Student: The target is an alkyl hydroperoxide reductase from Betaproteobacteria: MLAASAFKGKPLLLNFWATWCPPCVEELPLIDNFFLQNKAKGWQVLALAVDQAAPVTRFLTQSPLSFSVALAGFPGVEVSKSLGNSSGALPFTVVFGSSGHVLHRKMGKLTADDLGVWVSLPV

The starting design is a 72-residue minibinder: SDEDRKQIFRFLKPLIKAFAKNGPSEEDLKALILILVILLPALTKKEREEVKEEFKENLGDYEEDYEEFLNN

Structure prediction before any mutation:
């Protein structure tokens, strides 16, 4: 098991998505490119699937991603609301800085401009 | 800010419960620990202790696998 301390103080992009959510799926390649371009700088990326295990496994088998995906299940909707996703809609993205505080939130589909701005700001 | 810290605290406990309810895979647990390690520094000592206790109560079967996290 990797030491948990290796990730302390690193920025995290946390994305809430589902296989049944077309705009979620459409943005995944953009997030994947962001991760690949910025992981050497310490950026962590994690997606939480508001979904069931079987559809997610099938999707990732056909469309692999470089970052980790974990299954939050449908309770993930309420989890996303606790971070400020007032509508409960997907996709929803939160960026946490090196101190663990929220730096950015986006309800809806990410753009390259969003990510470009976020990576250019202090973490 | 105090509001951002409280929001993170309110997020982590339901997150732990959601993972526990689903019977998490090893990959799910690794993801949860990643989130905790990155976010716990934003919390007060008391809040961190409460989150770690939530982990033990809901995911205690996995405690030995993640003992380093729970003890530091």
């Amino acid at each position: 098991m990797l030491a948990a301390s290796a990730f302390k103080g690193k920025p995290l992009l946390l994305n809430f998505w589902a296989t049944w959510c077309p705009p979620c799926v459409e943005e995944l390649p953009l997030i994947d490119n962001f991760f690949l371009q910025n992981k050497a700088k310490g950026w962590q990326v994690l997606a939480l699937a508001v979904d069931q295990a079987a559809p997610v496994t099938r999707f990732l088998t056909q469309s692999p991603l470089s970052f980790s995906v974990a299954l939050a299940g449908f309770p993930g909707v309420e989890v996303s609301k606790s971070l400020g996703n007032s509508s409960g809609a997907l996709p929803f993205t939160v960026v946490f800085g090196s101190s663990g505080h929220v730096l950015h939130r986006k309800m809806g589909k990410l753009t390259a401009d969003d990510l470009g701005v976020w990576v250019s700001l202090p973490v | 800010s105090d509001e951002d810290r409280k929001q993170i605290f309110r997020f982590l406990k339901p997150l732990i419960k959601a993972f526990a309810k689903n019977g998490p895979s090893e990959e799910d647990l690794k993801a949860l620990i990643l989130i905790l390690v990155i976010l716990l520094p934003a919390l007060t000592k008391k809040e961190r202790e409460e989150v770690k206790e939530e982990f033990k109560e809901n995911l205690g079967d996995y405690e030995e696998d993640y003992e380093e996290f729970l003890n530091n």

Where does it sit?

Tutor: All structures and outcomes here come from computation, not experiment. Two binder helices cover a largely hydrophobic surface. From helix 1, Ile8, Phe11, Leu15 and Phe19 meet a patch including target Phe96, Leu14, Val79, Leu83 and Leu48. Helix 2 lies along target Phe7, Leu12 and Leu46. Binder Gln7 hydrogen-bonds to target Arg105, and binder Asn22 and Asp28 to the target's backbone.

Student: Does F11T+E68T tend to improve or spoil binding?

Tutor: It is predicted to spoil it badly. Binder Phe11 nestles against target Leu14, Val79 and Leu83, while binder Glu68, on helix 4, has no lasting contact. The variant has no reliable pose. Threonine probably cannot fill the ring's space, though the two mutations aren't separated.

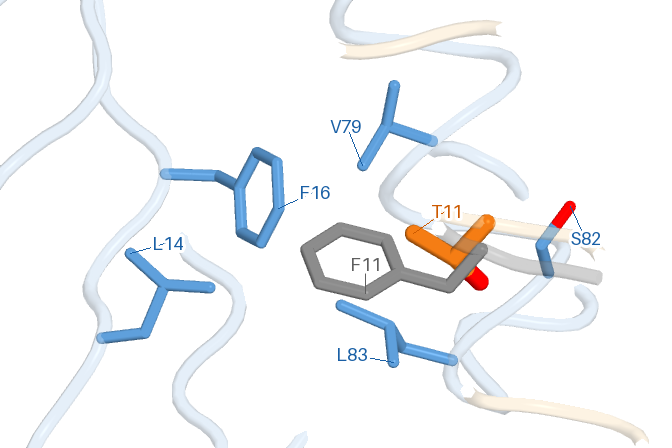
F11T near target Leu14, Val79 and Leu83, with the old side chain gray, the new one orange and target residues blue. The close-ups each come from a single predicted structure, whose polar contacts are dashed; the description keeps to bonds found in a majority of the models.

Student: Is F19Y+E68D going to bind worse?

Tutor: Yes, far worse, by prediction. Binder residue 19 trades target Leu48 and Ala70 for Ala72, and binder Gln7 stops resting on target Leu83. Binder residue 68 stays out of contact. Tyrosine's added hydroxyl may fit poorly in this nonpolar spot.

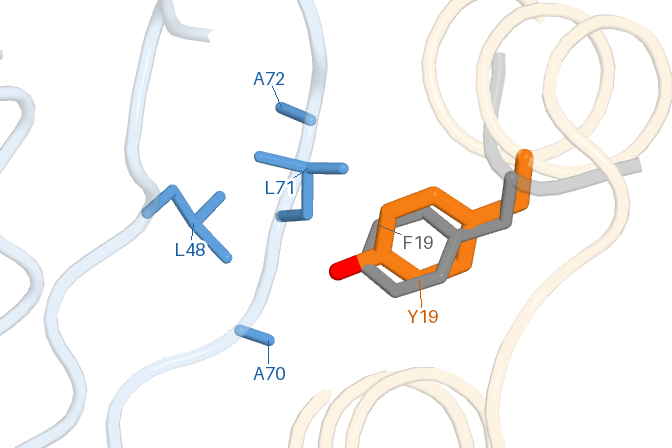
F19Y beside target Leu48, Ala70 and Ala72.

Student: Does R10I+D65E compromise binding relative to the current lead?

Tutor: Yes, it compromises predicted binding. Binder residue 10, on helix 1, only grazes target Ser82 either way, and binder residue 65, on helix 4, has no steady partner. The contacts don't explain the drop.

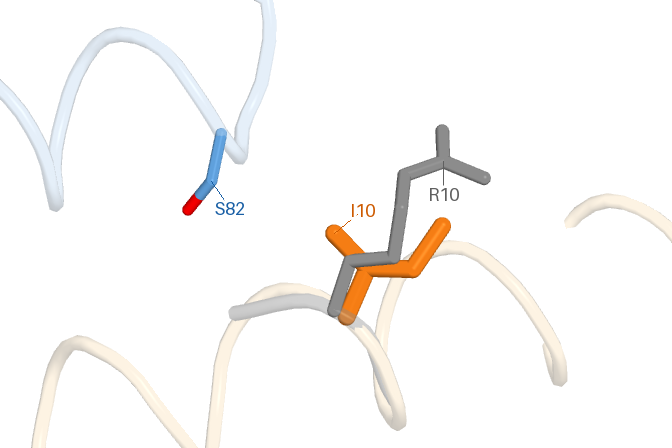
R10I next to target Ser82.

Student: Consider D4V+E26F. Does it raise, lower or preserve binding?

Tutor: It lowers computed binding sharply, leaving no dependable pose. Binder Asp4, early in helix 1, brushes target Val102 and Arg105, while binder Glu26, on helix 2, makes no steady contact. Removing a negative charge near that arginine may contribute.

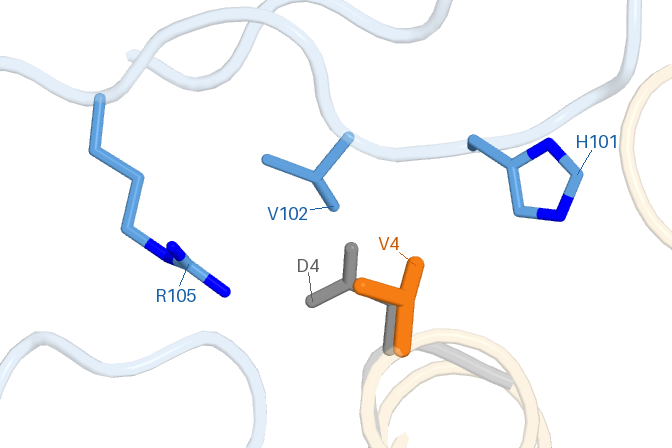
D4V near target His101, Val102 and Arg105.

Student: Is Q7H+Y66V an upgrade over the current lead?

Tutor: No, it's a predicted downgrade. Binder His7 keeps the hydrogen bond to target Arg105 but loses target Leu83. Elsewhere, binder Asp4 gains target Val102, binder Leu34 gains target Gln44, and binder Ala42 loses target His101. Binder Tyr66, on helix 4, lies off the interface, so any effect there is probably indirect.

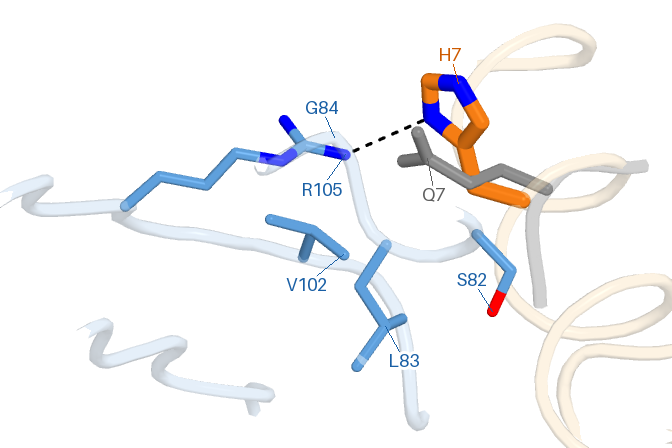
Q7H beside target Leu83 and Arg105.

Student: Would F11E+L34N improve or spoil binding?

Tutor: It is expected to spoil it severely, and no convincing complex emerges. Binder Phe11 covers target Leu14, Val79 and Leu83, and binder Leu34, on helix 2, covers target Phe7. Burying a charge and an amide there would likely cost their interactions with water and return little.

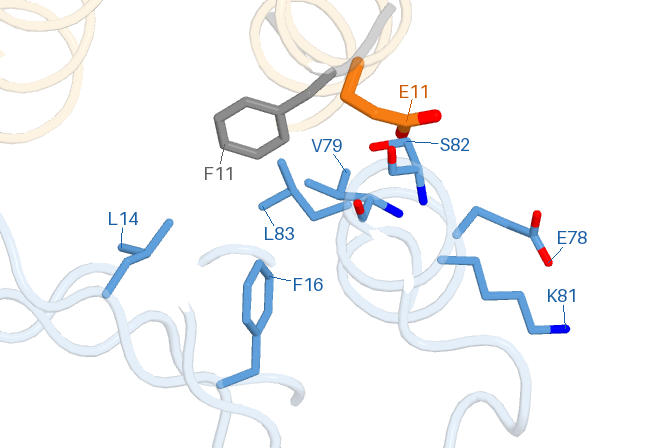
F11E laid onto the earlier design's pose, near target Leu14, Val79 and Leu83.

Student: Will R10H+P41D bind worse?

Tutor: Yes, much worse in the model. Binder His10 skims target Ser82 as arginine does. On helix 2, binder Pro41 hardly reaches target Lys8 and Ser99, whereas aspartate lies against that lysine and forms a salt bridge. That gain leaves the result unexplained: a new salt bridge doesn't guarantee a better design.

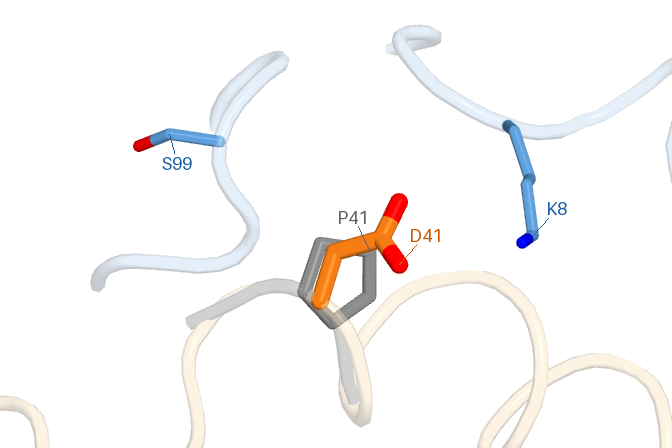
P41D with target Lys8 and Ser99.

Student: Does Q7E+D28S compromise binding?

Tutor: Yes, the predicted loss is large. Binder Glu7 forms a salt bridge with target Arg105 but gives up target Leu83. On helix 2, binder Ser28 keeps aspartate's hydrogen bond to the backbone of target Leu71, and elsewhere binder Asp4 gains target His101. Both Gln7 replacements lose the leucine contact, which suggests that it matters.

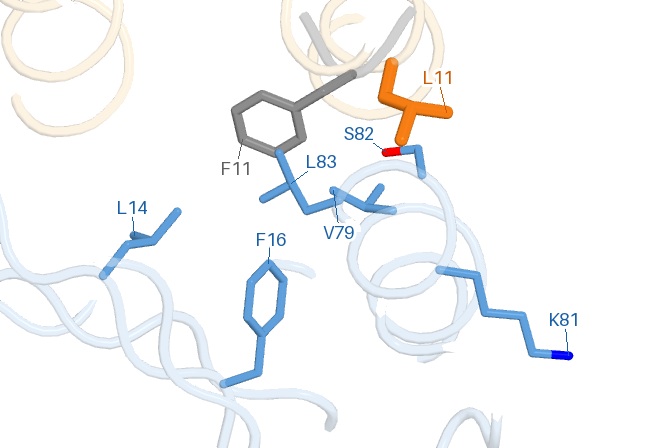
Q7E beside target Leu83 and Arg105.

Student: Take L15I+P41A. Is binding raised, lowered or preserved?

Tutor: Greatly lowered, according to the prediction, with no trustworthy pose. Binder Leu15 rests on target Val79, while binder Pro41 is peripheral. Isoleucine branches closer to the backbone and may fit helix 1 less well, but either mutation could be responsible.

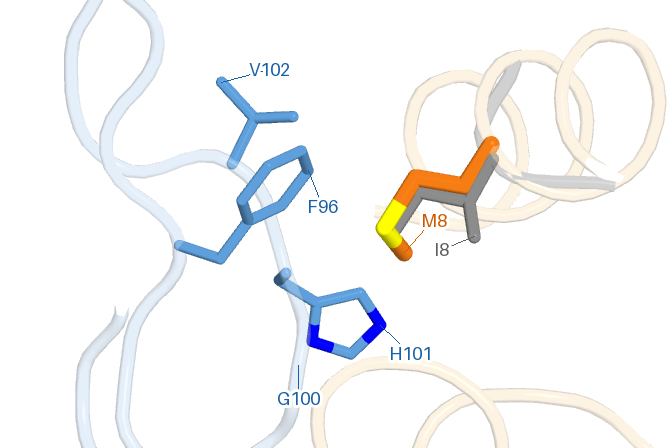
L15I among target Leu48, Ala72 and Val79.

Student: Is I8M+F19Y an upgrade?

Tutor: No, it's a steep computed downgrade. Binder Ile8 normally meets target Phe96 and His101, and binder Phe19 meets target Leu48 and Ala70. The variant cannot be placed with confidence. Tyrosine appears in a second poor trial, which casts suspicion on it without clearing methionine.

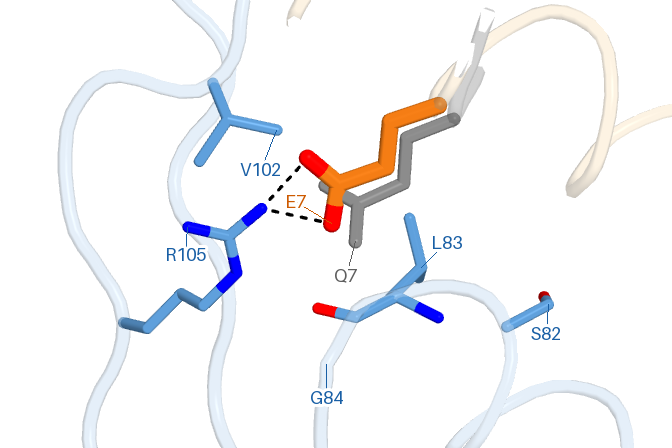
Q7E near target Ser82, Leu83 and Arg105.

Student: Does F19I+K30E tend to improve or spoil binding?

Tutor: It seems to do neither in the prediction. Binder Ile19 loses target Leu48 and Ala70 and just brushes Leu71, while binder residue 30, on helix 2, moves from target Met1 to Leu2. Binder Leu15, Asn22 and Asp28 pick up target Leu48, Leu71 and Ala70 respectively, perhaps compensating, though binder Ala42 loses target His101. The starting design remains the current lead.

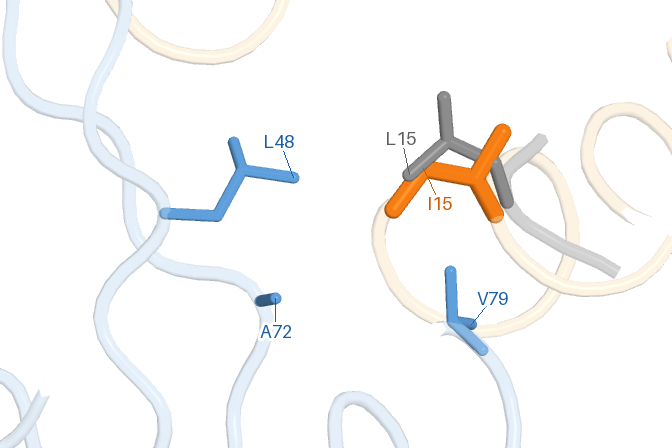
L15I near target Leu48 and Val79.



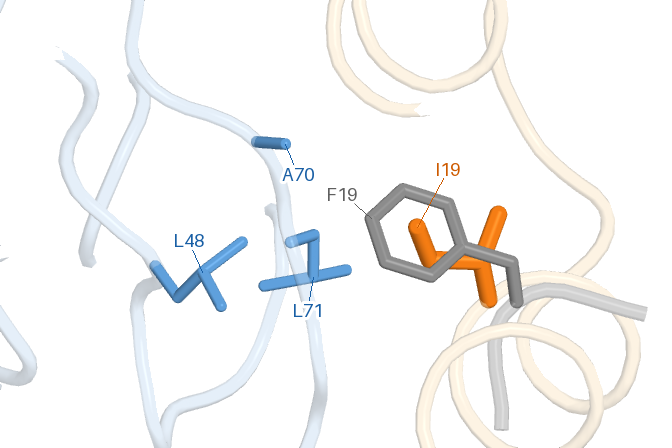
F19I near target Leu48, Ala70 and Leu71.

Student: Is A31V+L34I going to bind worse?

Tutor: No, it is predicted to bind better. On helix 2, binder Ala31 reaches only target Leu46, while valine also reaches target Ser68 and Ala70. Binder Ile34 keeps target Phe7 and adds Leu46. Binder Glu27 gains a hydrogen bond to target Ser68, and binder Asp28 settles against target Ala70. Together the mutations appear to fill the hydrophobic surface more snugly, and both carry forward.

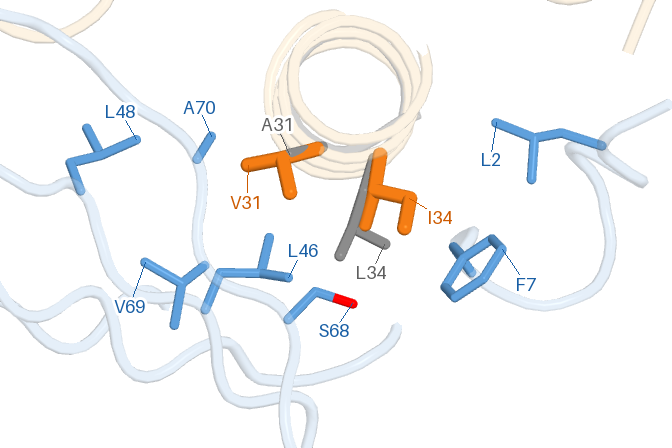
A31V+L34I around target Phe7, Leu46, Ser68 and Ala70.

Student: Does K30E+V31D compromise binding relative to this new lead?

Tutor: Yes, modelled binding suffers. Binder Asp31 keeps target Leu46 and Ala70 but loses Ser68. Binder residue 30 goes from grazing that serine to touching target Leu2. Binder Glu27 loses its hydrogen bond, and binder Asn22 replaces Asp28 in packing against target Leu71. Since K30E appears in an earlier neutral pair, the charge at position 31 is the likelier cause.

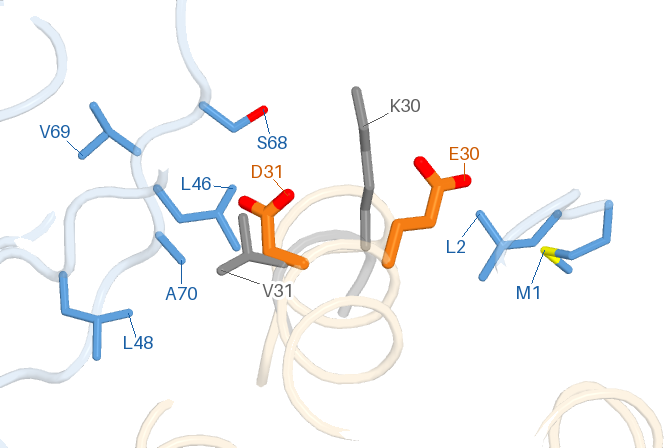
K30E+V31D near target Leu2, Leu46, Ser68 and Ala70.

Student: Consider P14L+L70M. Does it raise, lower or preserve binding?

Tutor: It raises predicted binding. Binder Pro14 grazes target Val79, and leucine extends that light touch to target Glu78 and Ser82. On helix 4, binder Met70 newly brushes target Ala4. Binder Asp4 and Ile8 gain target Val102, and binder Phe11 gains target Leu48 as binder Phe19 loses it. Binder Asp28 loses its packing against target Leu71. Proline disrupts helical hydrogen bonding, so replacing it may let helix 1 sit better, though neither mutation is isolated. Both join the current lead.

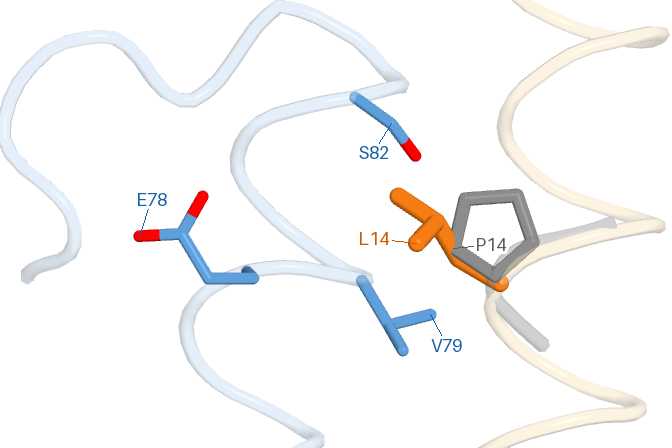
P14L beside target Glu78, Val79 and Ser82.

Student: Is L15F+V31M an upgrade over the current lead?

Tutor: No, it's a major predicted downgrade. Binder Leu15 now touches target Leu48 and Val79, and phenylalanine keeps only the former. Binder Met31 adds target Val69 to valine's contacts, but binder Phe11 loses target Leu48, and binder Phe19 loses target Ala70 and Leu71. The added bulk may push helix 1 out of place.

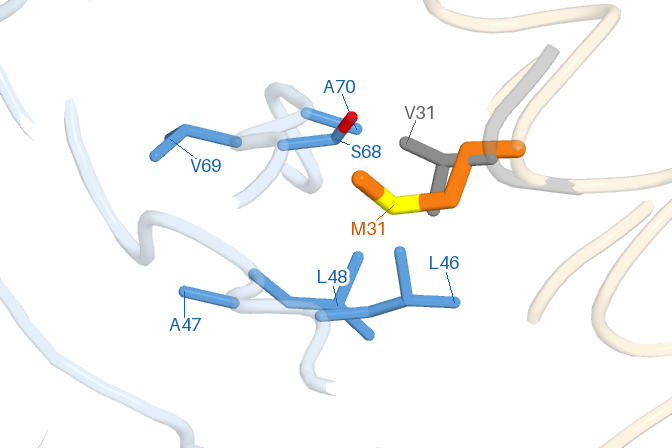
V31M among target Leu46, Ser68, Val69 and Ala70.

Student: Which design is best overall?

Tutor: The one with P14L+A31V+L34I+L70M, predicted to be far better than the start, with a confidently modelled interface: SDEDRKQIFRFLKLLIKAFAKNGPSEEDLKVLIIILVILLPALTKKEREEVKEEFKENLGDYEEDYEEFMNN

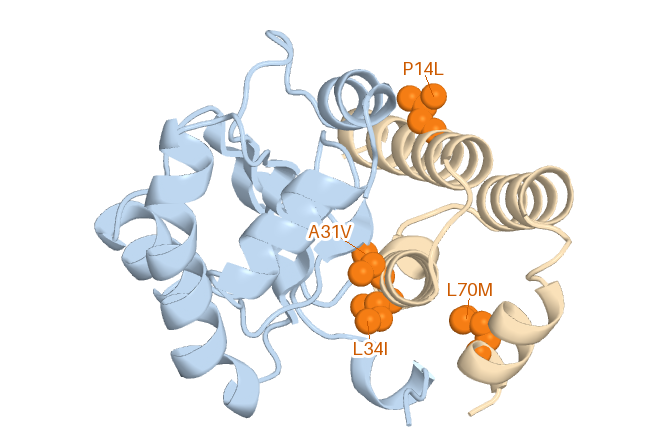
The final complex, with the target pale blue, the binder pale orange and side chains that differ from the start as orange spheres.

Student: What does this target want from a binder?

Tutor: The predictions favor closely fitted hydrophobic side chains on two helices, though paired mutations leave individual contributions uncertain. On helix 1, that means Phe11 against target Leu14, Leu48, Val79 and Leu83, flanked by binder Ile8 and Leu15, with leucine rather than proline at 14. Binder position 19 suits phenylalanine and may tolerate isoleucine. On helix 2, Val31 and Ile34 cover target Leu46, with binder Ile35, Val37, Ile38 and Leu39 continuing the nonpolar face.

Around that core, they favor polar partners: binder Asp4 and Gln7 for target Arg105, binder Glu27 and Lys30 for target Ser68, and binder Asn22 and Asp28 for the target's backbone. They disfavor designs with small or polar residues at binder position 11, charge at 31, larger rings at 19, or extra bulk at 15 and 31 together.

Student: Does that extend to F11L+F19W, which keeps both positions hydrophobic?

Tutor: Yes. Against the starting design, that trial is predicted to bind far worse, with no reliable pose. Leucine may underfill the space by target Leu14, Val79 and Leu83, and tryptophan may crowd target Leu48 and Ala70. The predictions favor matching size and shape as well as hydrophobicity.